# Reshaping a Nanobody's Loops Against a Plant Thioesterase

The target is acyl-coenzyme A thioesterase 13 from Mesangiospermae.

Target sequence: MKGIQVDLLEPDRIVCSFKVTPPLPPLLNGGNFMHGGATATLVDLIGSAAILTVGTPSFGVSVEINVSYLDSAYPGEEVEVEAKALRVGKAVGVASVELRKKKTGKIIAQGHHTKYLALASKL

Starting nanobody, each chain numbered sequentially: QVQLVESGGGLVQAGGSLRLSCAASGLTSSAKAVGWFRQAPGKEREFVAAILLEFLPVYADSVKGRFTISRDNSKNTQYLQMNSLKPEDTAVYYCAASKRLRGLSFHNFDYWGQGTQVTVSS

Structure prediction before any mutation:
């Protein structure tokens, strides 16, 4: 995720981008494409950020994250990550996250992140 | 006590560069956003740039491509590199921090520095 930056920040929506970099040389013959673990991390983090832009009372905790891996992105390609807060209530926030190749718009992955937001309310 | 201390402001000609620094003390790793606001005379404080969740930079549209925010965790210091400066960038620049990520308006930031003046002449 090195070099990730926010391209758009609106209420309930965040768009980020980064360039795919190769893995470090000492690693195994890891793929010459973006690792699925990195994709799941982006759904986690950028999904959280989208929910939090609504002005929630707390950071919350993740209760469910899902990811569908639809295609690969290769070193040198730019990836766009768009997260939308689908619903943010007092207790629960839900975001969708979509990863696309920035140049073509081809979808790489889709996911959702559900957070429980009411932990601080018992204070 | 949380303290934020800005430095690096000054006078520079249009097209020039400055680097602002914000040294934090008393701010734990629990800070969710650390960034910069600015206030020109007669205007409200406006968002400039921040790092969210310690890794995710965000920029106001007016500074994208010209300003770069970065952080040195070993010194608990963040930097705003300002390139291609314009007279409309003239303002007092404030470092700000929040322990919660709620939004990017100045009302969402809990801790503030005293500000450093940046003046960009034609």
């Amino acid at each position: 995720m090195k070099g990730i930056q926010v391209d758009l920040l609106e209420p309930d929506r965040i768009v980020c981008s980064f360039k795919v970099t190769p893995p470090l040389p000492p690693l195994l013959n890891g793929g010459n494409f973006m690792h699925g673990g990195a994709t799941a991390t982006l759904v986690d983090l950028i999904g959280s950020a989208a929910i939090l832009t609504v002005g929630t009372p707390s950071f919350g905790v993740s209760v469910e994250i899902n990811v569908s891996y639809l295609d690969s992105a290769y070193p040198g390609e730019e990836v766009e990550v768009e997260a939308k807060a689908l619903r943010v209530g007092k207790a629960v926030g839900v975001a969708s996250v979509e990863l696309r190749k920035k140049k073509t718009g081809k979808i790489i992955a889709q996911g959702h992140h559900t957070k429980y937001l009411a932990l601080a309310s018992k204070l | 006590q949380v303290q934020l201390v800005e430095s690096g402001g000054g006078l520079v000609q249009a097209g020039g560069s400055l680097r602002l620094s914000c040294a934090a003390s008393g701010l734990t790793s629990s800070a969710k956003a650390v960034g910069w606001f600015r206030q020109a005379p007669g205007k409200e404080r406006e968002f400039v740039a921040a790092i969210l969740l310690e890794f995710l930079p965000v920029y106001a549209d007016s500074v994208k491509g010209r300003f770069t925010i970065s952080r040195d965790n070993s010194k608990n210091t963040q930097y705003l590199q300002m390139n291609s400066l314009k007279p409309e960038d003239t303002a007092v620049y404030y470092c700000a921090a929040s322990k919660r990520l709620r939004g990017l308006s100045f009302h969402n930031f809990d801790y503030w520095g005293q500000g450093t003046q940046v003046t960009v002449s034609s």

All structures and binding outcomes here were computed, not measured, so experiments could disagree with them.

## Trial 1: L53Y/R100F/R102M

Three substitutions were made together. Leu53, in CDR2, only grazed the target's Leu45 and Phe59. In CDR3, Arg100 brushed the target's Pro57, and Arg102 lightly met its Thr53, Val54 and Gly55.

The trio was predicted to diminish binding, so the working design remained the starting one. The model gave no trustworthy placement for the variant, leaving its new contacts unknown. Losing the positive charge of Arg102 may have hurt, but the three changes cannot be separated.

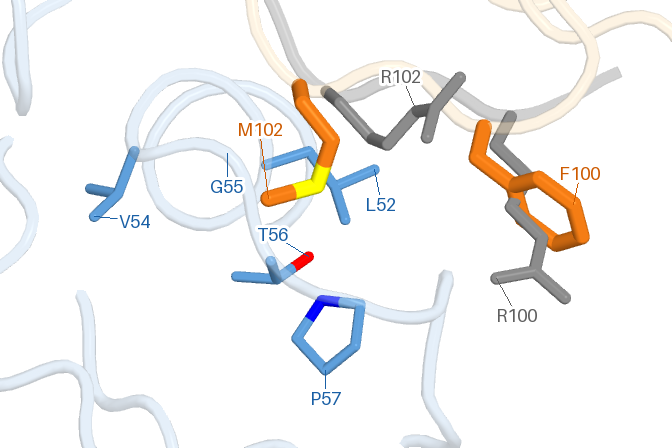
R100F and R102M near the target's Leu52, Val54, Gly55, Thr56 and Pro57, with the old side chains gray, the new ones orange and the target blue, laid onto the earlier pose. In every panel, a dashed line is a polar contact in that particular model; the text goes by what most predictions agree on, which may be fewer bonds.

## Trial 2: R100I/L101F

Both substitutions fell in CDR3. Arg100 touched the target's Pro57 only lightly, while its neighbor Leu101 rested firmly against the target's Leu52.

Binding was predicted to diminish, and neither change was kept. With no reliable pose, the contacts of the new residues could not be read. Phenylalanine is larger than leucine and aromatic, so it may have suited the space beside Leu52 poorly.

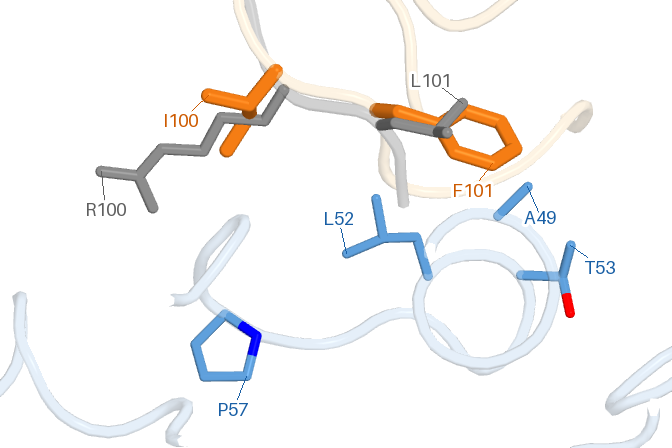
R100I and L101F near the target's Ala49, Leu52, Thr53 and Pro57, laid onto the earlier pose.

## Trial 3: P57N/R100M

In CDR2, Pro57 lay against the target's Ile4 and Gln5, and its backbone hydrogen-bonded with the backbone of the target's Val6. Arg100, in CDR3, grazed the target's Pro57, a different residue that happens to share the number.

The pair was predicted to leave binding about the same, so the working design was not replaced. Asn57 kept the backbone hydrogen bond but lost the side-chain packing, while Met100 settled against the target's Pro57. A loss at one position and a gain at the other may have roughly cancelled.

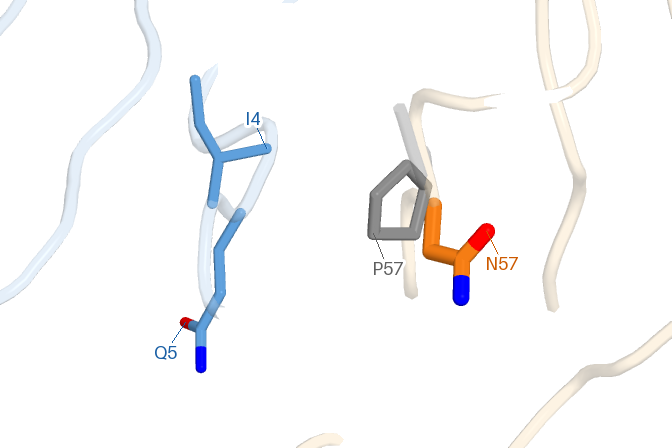
P57N beside the target's Ile4 and Gln5.

## Trial 4: L56I/L101I/L104V

Three leucines were replaced by other hydrophobic residues. Leu56, in CDR2, nestled among the target's Ile4, Val6, Cys16 and Ile46. In CDR3, Leu101 covered the target's Leu52 and Leu104 covered its Leu9.

This set was predicted to diminish binding, and all three leucines stayed. No dependable placement emerged. Greasy character was preserved throughout, so the changed side-chain shapes may be to blame, though which of them mattered is unknown.

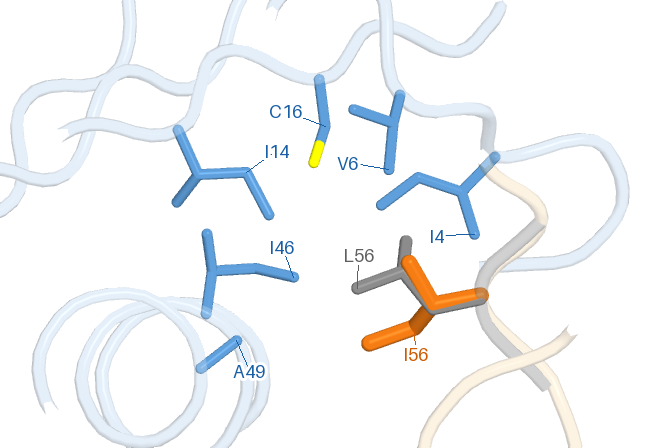
L56I near the target's Ile4, Val6, Ile14, Cys16, Ile46 and Ala49, laid onto the earlier pose.

## Trial 5: L53R/L56N

Two CDR2 leucines were exchanged for polar residues. Leu53 made slight contact with the target's Leu45 and Phe59; Leu56 was buried more fully against Ile4, Val6, Cys16 and Ile46.

The model predicted diminished binding, and the working design was unchanged. It could not place the variant with confidence. Polar asparagine is a poor chemical match for the hydrophobic surroundings of position 56, and this may have contributed alongside the charge introduced at 53.

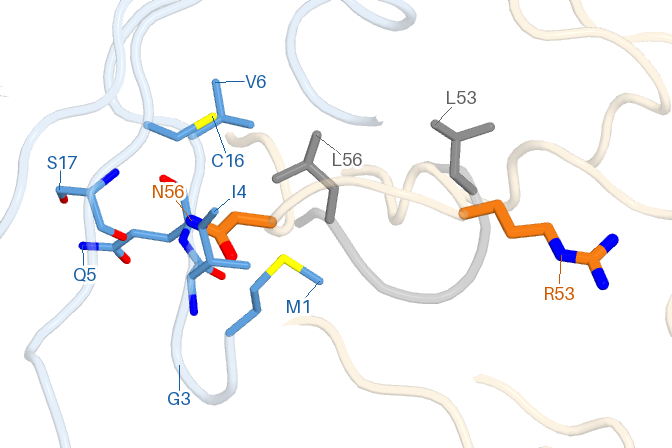
L53R and L56N near the target's Met1, Gly3, Ile4, Gln5, Val6, Cys16 and Ser17, laid onto the earlier pose.

## Trial 6: V58Y/R102L

Val58, toward the end of CDR2, sat against the target's Val6. Arg102, in CDR3, lightly touched the target's Thr53, Val54 and Gly55.

Together the substitutions were predicted to diminish binding, so both original residues were retained. The variant's pose was too uncertain to interpret. Tyrosine is much bulkier than valine and may have crowded the site, but the loss of Arg102's charge is an equally open explanation.

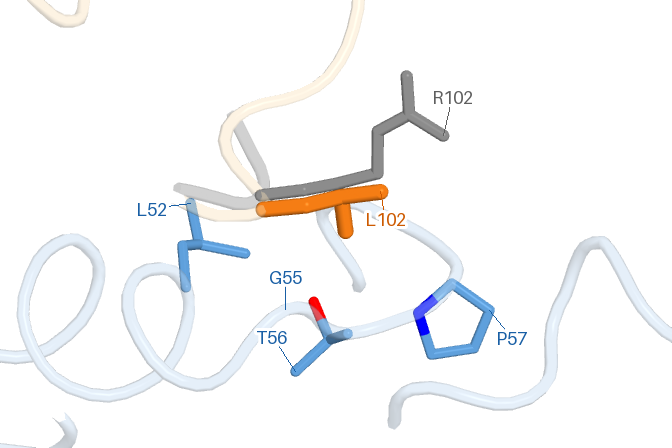
R102L near the target's Leu52, Gly55, Thr56 and Pro57, laid onto the earlier pose.

## Trial 7: F55N/L56V/P57S

Three consecutive CDR2 residues changed at once. Phe55 leaned on the target's Leu45, and Leu56 on Ile4, Val6, Cys16 and Ile46. Pro57 met Ile4 and Gln5 and shared a backbone hydrogen bond with Val6.

Binding was again predicted to diminish, and the original stretch was kept. The modelled contacts were not reliable enough to read. Replacing aromatic Phe55 with small, polar asparagine probably suited the hydrophobic Leu45 badly, although the other two changes may have added to the harm.

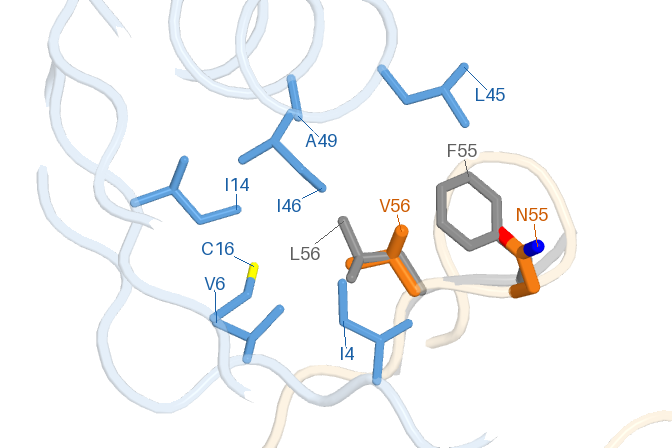
F55N and L56V near the target's Ile4, Val6, Ile14, Cys16, Leu45, Ile46 and Ala49, laid onto the earlier pose.

## Trial 8: G103A/L104A

In CDR3, Gly103 had no lasting contact with the target, whereas Leu104 lay against the target's Leu9.

The double substitution was predicted to diminish binding and was not carried forward. No firm pose was available. Alanine offers far less hydrophobic surface than leucine, so weaker cover over Leu9 is a plausible cause, with some doubt left by the change at 103.

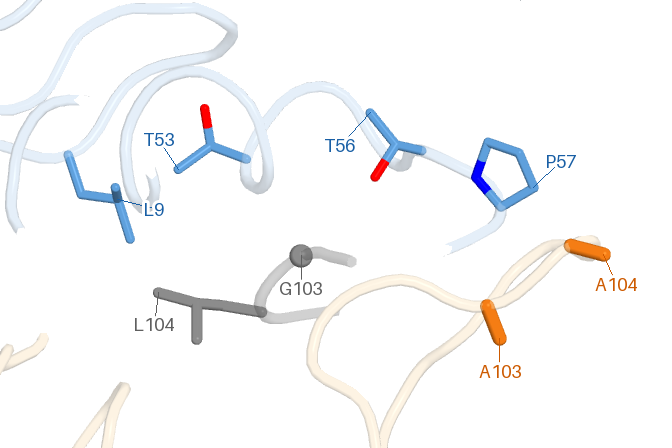
G103A and L104A near the target's Leu9, Thr53, Thr56 and Pro57, laid onto the earlier pose.

## Trial 9: L53V/L56Y/G103S

Leu53 and Leu56 belong to CDR2, Gly103 to CDR3. Leu53 grazed the target's Leu45 and Phe59, Leu56 filled the space among Ile4, Val6, Cys16 and Ile46, and Gly103 made no lasting contact.

This combination, too, was predicted to diminish binding; the working design was still the starting one. The model did not settle on a believable arrangement. Tyrosine is larger than leucine and carries a polar hydroxyl, either of which may have fitted poorly at 56.

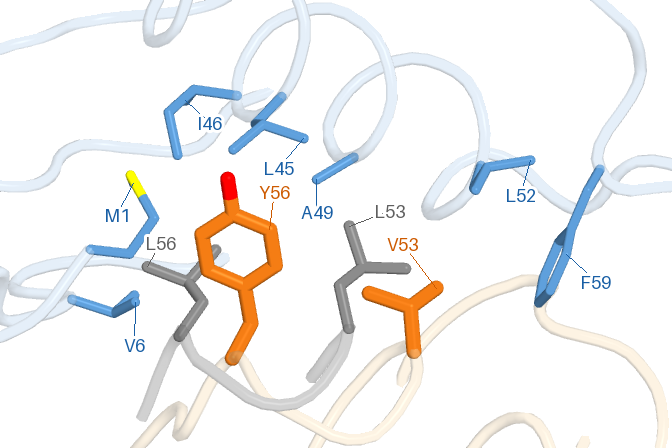
L53V and L56Y near the target's Met1, Val6, Leu45, Ile46, Ala49, Leu52 and Phe59.

## Trial 10: L56M/P57T

These neighbors sit in CDR2. Leu56 contacted the target's Ile4, Val6, Cys16 and Ile46. Pro57 touched Ile4 and Gln5, with a backbone hydrogen bond to Val6.

The pair was predicted to boost binding, and both substitutions entered the working design. Met56 still lay against Ile4, Val6 and Ile46, though no longer Cys16. The backbone of Thr57 hydrogen-bonded with the backbones of Ile4 and Val6, and its side chain formed another hydrogen bond to the backbone of Ile4. Threonine's hydroxyl makes that last bond possible, which proline's side chain cannot, and this may explain part of the gain.

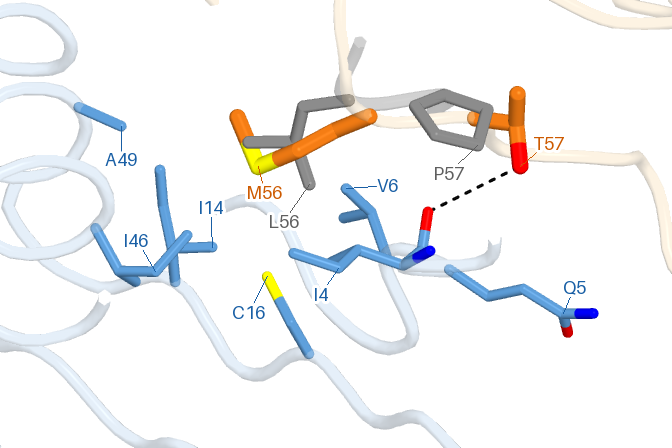
L56M and P57T near the target's Ile4, Gln5, Val6, Ile14, Cys16, Ile46 and Ala49.

## Trial 11: L52I/S105R/F106A

In the new working design, CDR2's Leu52 touched the target's Val6 and Leu9 only slightly. Ser105 and Phe106, in CDR3, had no lasting contact with the target.

The trio was predicted to diminish binding, so Met56 and Thr57 were kept without these additions. Ile52 made the same light contacts as before, and Arg105 and Ala106 made none that lasted. The contacts do not explain the result.

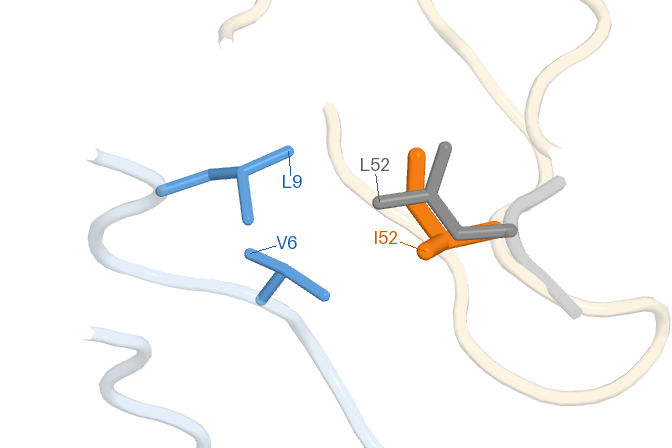
L52I beside the target's Val6 and Leu9.

## Trial 12: S29R/S30T/L52F

Ser29 and Ser30, in CDR1, had no lasting contact with the target. Leu52, in CDR2, lightly met the target's Val6 and Leu9.

The combination was predicted to diminish binding greatly and was set aside. No pose could be trusted. Phenylalanine's extra bulk at 52 may have disturbed the fit, but the CDR1 changes cannot be ruled out.

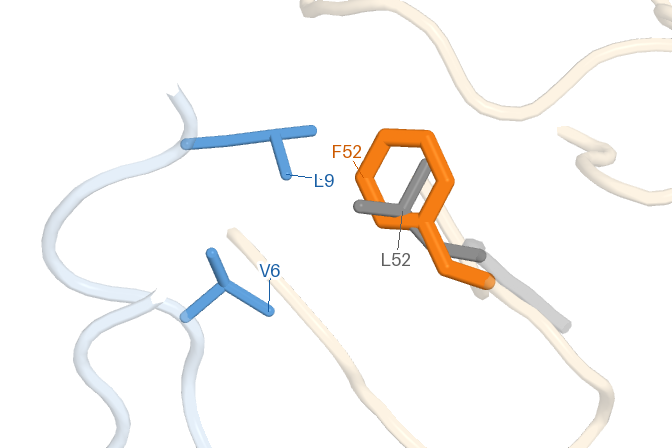
L52F beside the target's Val6 and Leu9.

## Trial 13: F55I/K99F/L104I

Phe55, in CDR2, now covered the target's Ile4, Leu45 and Ile46. In CDR3, Lys99 made no lasting contact, and Leu104 rested on the target's Leu9.

Binding was predicted to diminish, leaving the working design in place. Ile55 kept Ile4 and Leu45 but lost Ile46; Phe99 found no lasting partner, and Ile104 still met Leu9. Elsewhere, the binder's Lys32 gained packing against the target's Phe59, and its Leu53 against Leu45. Isoleucine is smaller than phenylalanine and not aromatic, so poorer cover at 55 may have outweighed those gains.

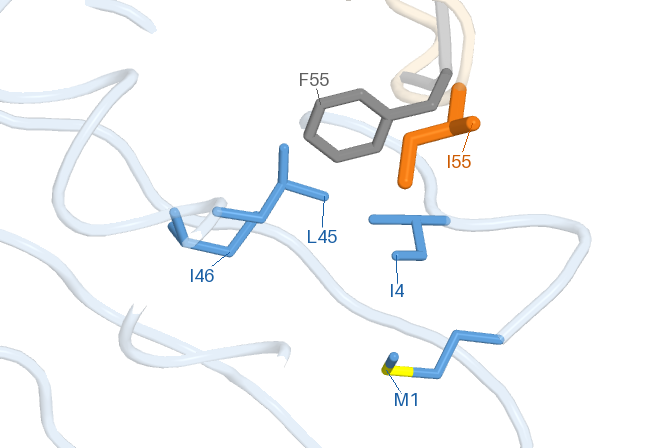
F55I near the target's Met1, Ile4, Leu45 and Ile46.

## Trial 14: K32S/F55I/R102Q

CDR1's Lys32 grazed the target's Pro57. Phe55, in CDR2, covered Ile4, Leu45 and Ile46, while CDR3's Arg102 lightly touched Leu9, Thr53 and Gly55.

The set was predicted to diminish binding, and none of it was kept. The whole pose shifted: Ser32 made no lasting contact, Ile55 held only Leu45, and Gln102 brushed Leu52 and Gly55. The smaller, non-aromatic residue at 55 again coincided with narrower hydrophobic cover, though two positive charges were lost as well.

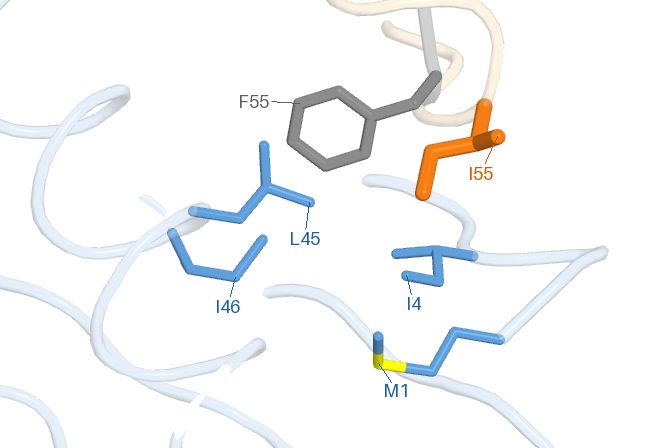
F55I near the target's Met1, Ile4, Leu45 and Ile46.

## Trial 15: L52G/L53I/L101F

Two CDR2 leucines and one in CDR3 were replaced. Leu52 lightly met the target's Val6 and Leu9, Leu53 lay against Ala49 and Leu52, and Leu101 packed among Ala49, Leu52 and Thr53.

This trio was predicted to diminish binding greatly, so all three leucines remained. Its contacts could not be assigned with confidence. Glycine removes the side chain at 52 altogether, which may have cost hydrophobic contact, but the other substitutions share the uncertainty.

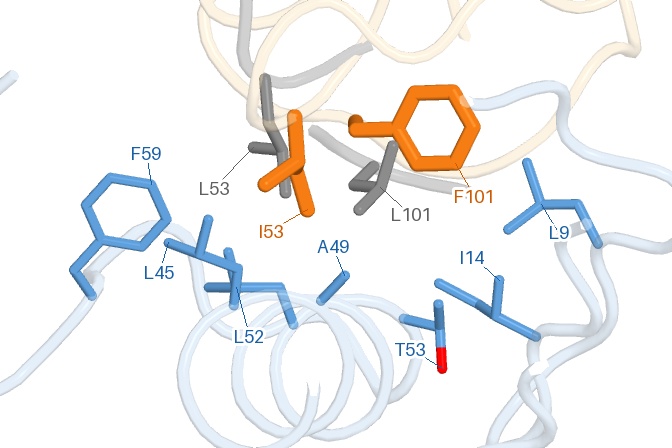
L53I and L101F near the target's Leu9, Ile14, Leu45, Ala49, Leu52, Thr53 and Phe59, laid onto the earlier pose.

## Trial 16: S30D/T57I/K99F

CDR1's Ser30 and CDR3's Lys99 had no lasting contact with the target. CDR2's Thr57 held backbone hydrogen bonds with the target's Ile4 and Val6, plus a side-chain hydrogen bond to the backbone of Ile4.

Binding was predicted to diminish, and Thr57 was retained. Ile57 only grazed Ile4, Gln5 and Val6, without the hydrogen bonds, and the binder's Met56 lost its packing against Ile4. Asp30 and Phe99 still had no lasting contact. Isoleucine's side chain cannot hydrogen-bond, which probably accounts for some of the loss.

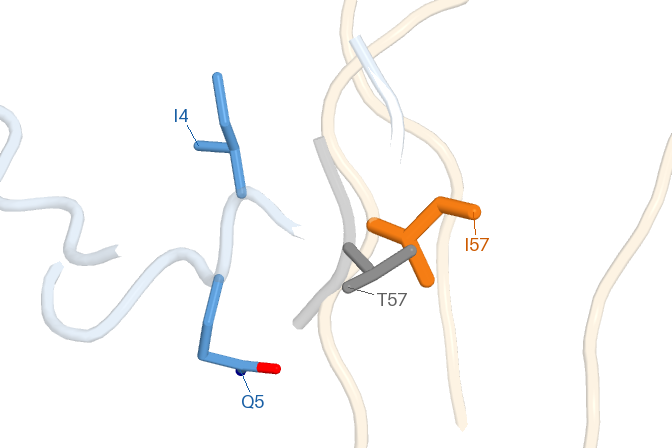
T57I beside the target's Ile4 and Gln5.

## Trial 17: A31L/R100T/H107R

Ala31 lies in CDR1; Arg100 and His107 lie in CDR3. None of them had a lasting contact with the target in the working design.

Together they were predicted to boost binding greatly, and all three joined Met56 and Thr57 in the working design. Thr100 now rested against the target's Gly55, while Leu31 and Arg107 still made no lasting contact. The unchanged Arg102 gained a side-chain hydrogen bond to the backbone of the target's Val54. Threonine is smaller than arginine and may have allowed a closer fit here, but the trial does not isolate its effect.

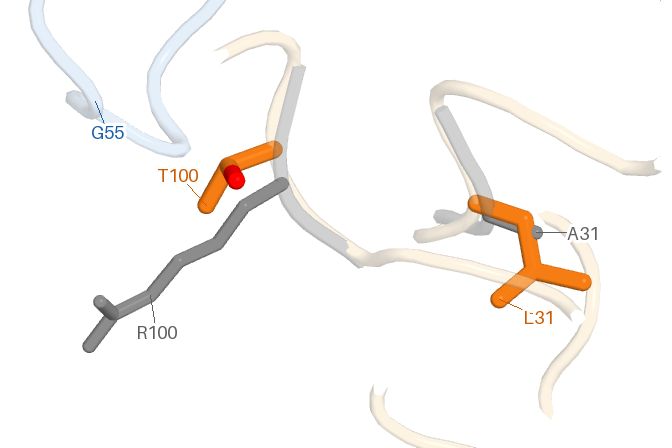
A31L and R100T, with the target's Gly55.

## Trial 18: M56I/T57L

Both substitutions returned to CDR2. Met56 lay against the target's Ile4, Val6 and Ile14, and Thr57 kept its backbone hydrogen bonds with Ile4 and Val6.

The pair was predicted to diminish binding greatly, so Met56 and Thr57 stayed. No reliable pose was found. Isoleucine is stiffer and differently branched than methionine, and leucine is bulkier than threonine; either mismatch could have contributed.

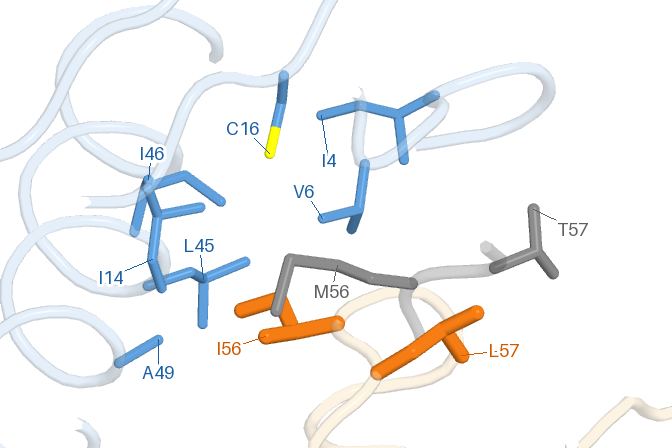
M56I and T57L near the target's Ile4, Val6, Ile14, Cys16, Leu45, Ile46 and Ala49.

## The final design

The overall best was the design from trial 17, which carries A31L, L56M, P57T, R100T and H107R. It was predicted to bind far more strongly than the starting nanobody, with moderate confidence in its modelled interface.

Final nanobody: QVQLVESGGGLVQAGGSLRLSCAASGLTSSLKAVGWFRQAPGKEREFVAAILLEFMTVYADSVKGRFTISRDNSKNTQYLQMNSLKPEDTAVYYCAASKTLRGLSFRNFDYWGQGTQVTVSS

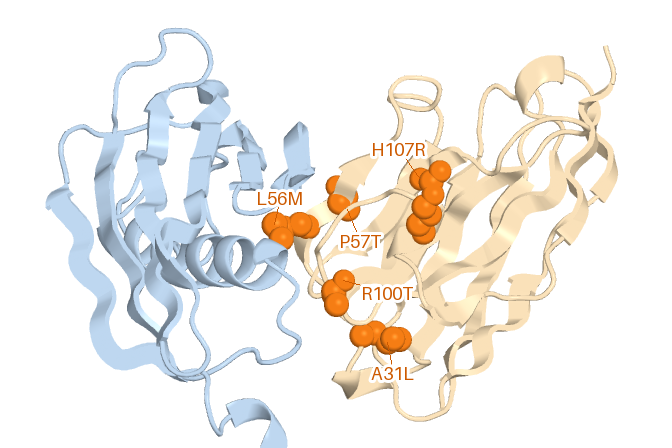
The whole final complex, with the target pale blue, the binder pale orange and the side chains that differ from the start shown as orange spheres.

## What this target wants from a binder

The predictions favor a hydrophobic CDR2 set against the target's Ile4, Val6, Ile14, Leu45 and Ile46. Position 55 wants a broad aromatic side chain: phenylalanine was kept, while asparagine and isoleucine appeared only in weaker combinations. Position 56 favors flexible, unbranched methionine; isoleucine, valine, asparagine and tyrosine all fared worse in company. At 57, threonine pairs well with the exposed backbone of Ile4 and Val6, and isoleucine or leucine is best avoided. Leucines at 52 and 53 and valine at 58 also support this surface.

In CDR3, the predictions favor leucine at 101, against Ala49, Leu52 and Thr53, and leucine at 104, against Leu9. Small threonine at 100 suits the neighborhood of Gly55. Arginine at 102 can hydrogen-bond to the backbone of Val54, and every set that replaced it was predicted to be weaker. Lysine at 32, in CDR1, adds contact with Leu52 and a side-chain hydrogen bond to the backbone of Pro57.

What to avoid is polar side chains in the hydrophobic patch, extra bulk where leucine already fits, and the loss of Arg102's charge. These lessons remain tentative: every trial combined substitutions, so no single change was proven responsible, and the contributions of Leu31 and Arg107 are unexplained.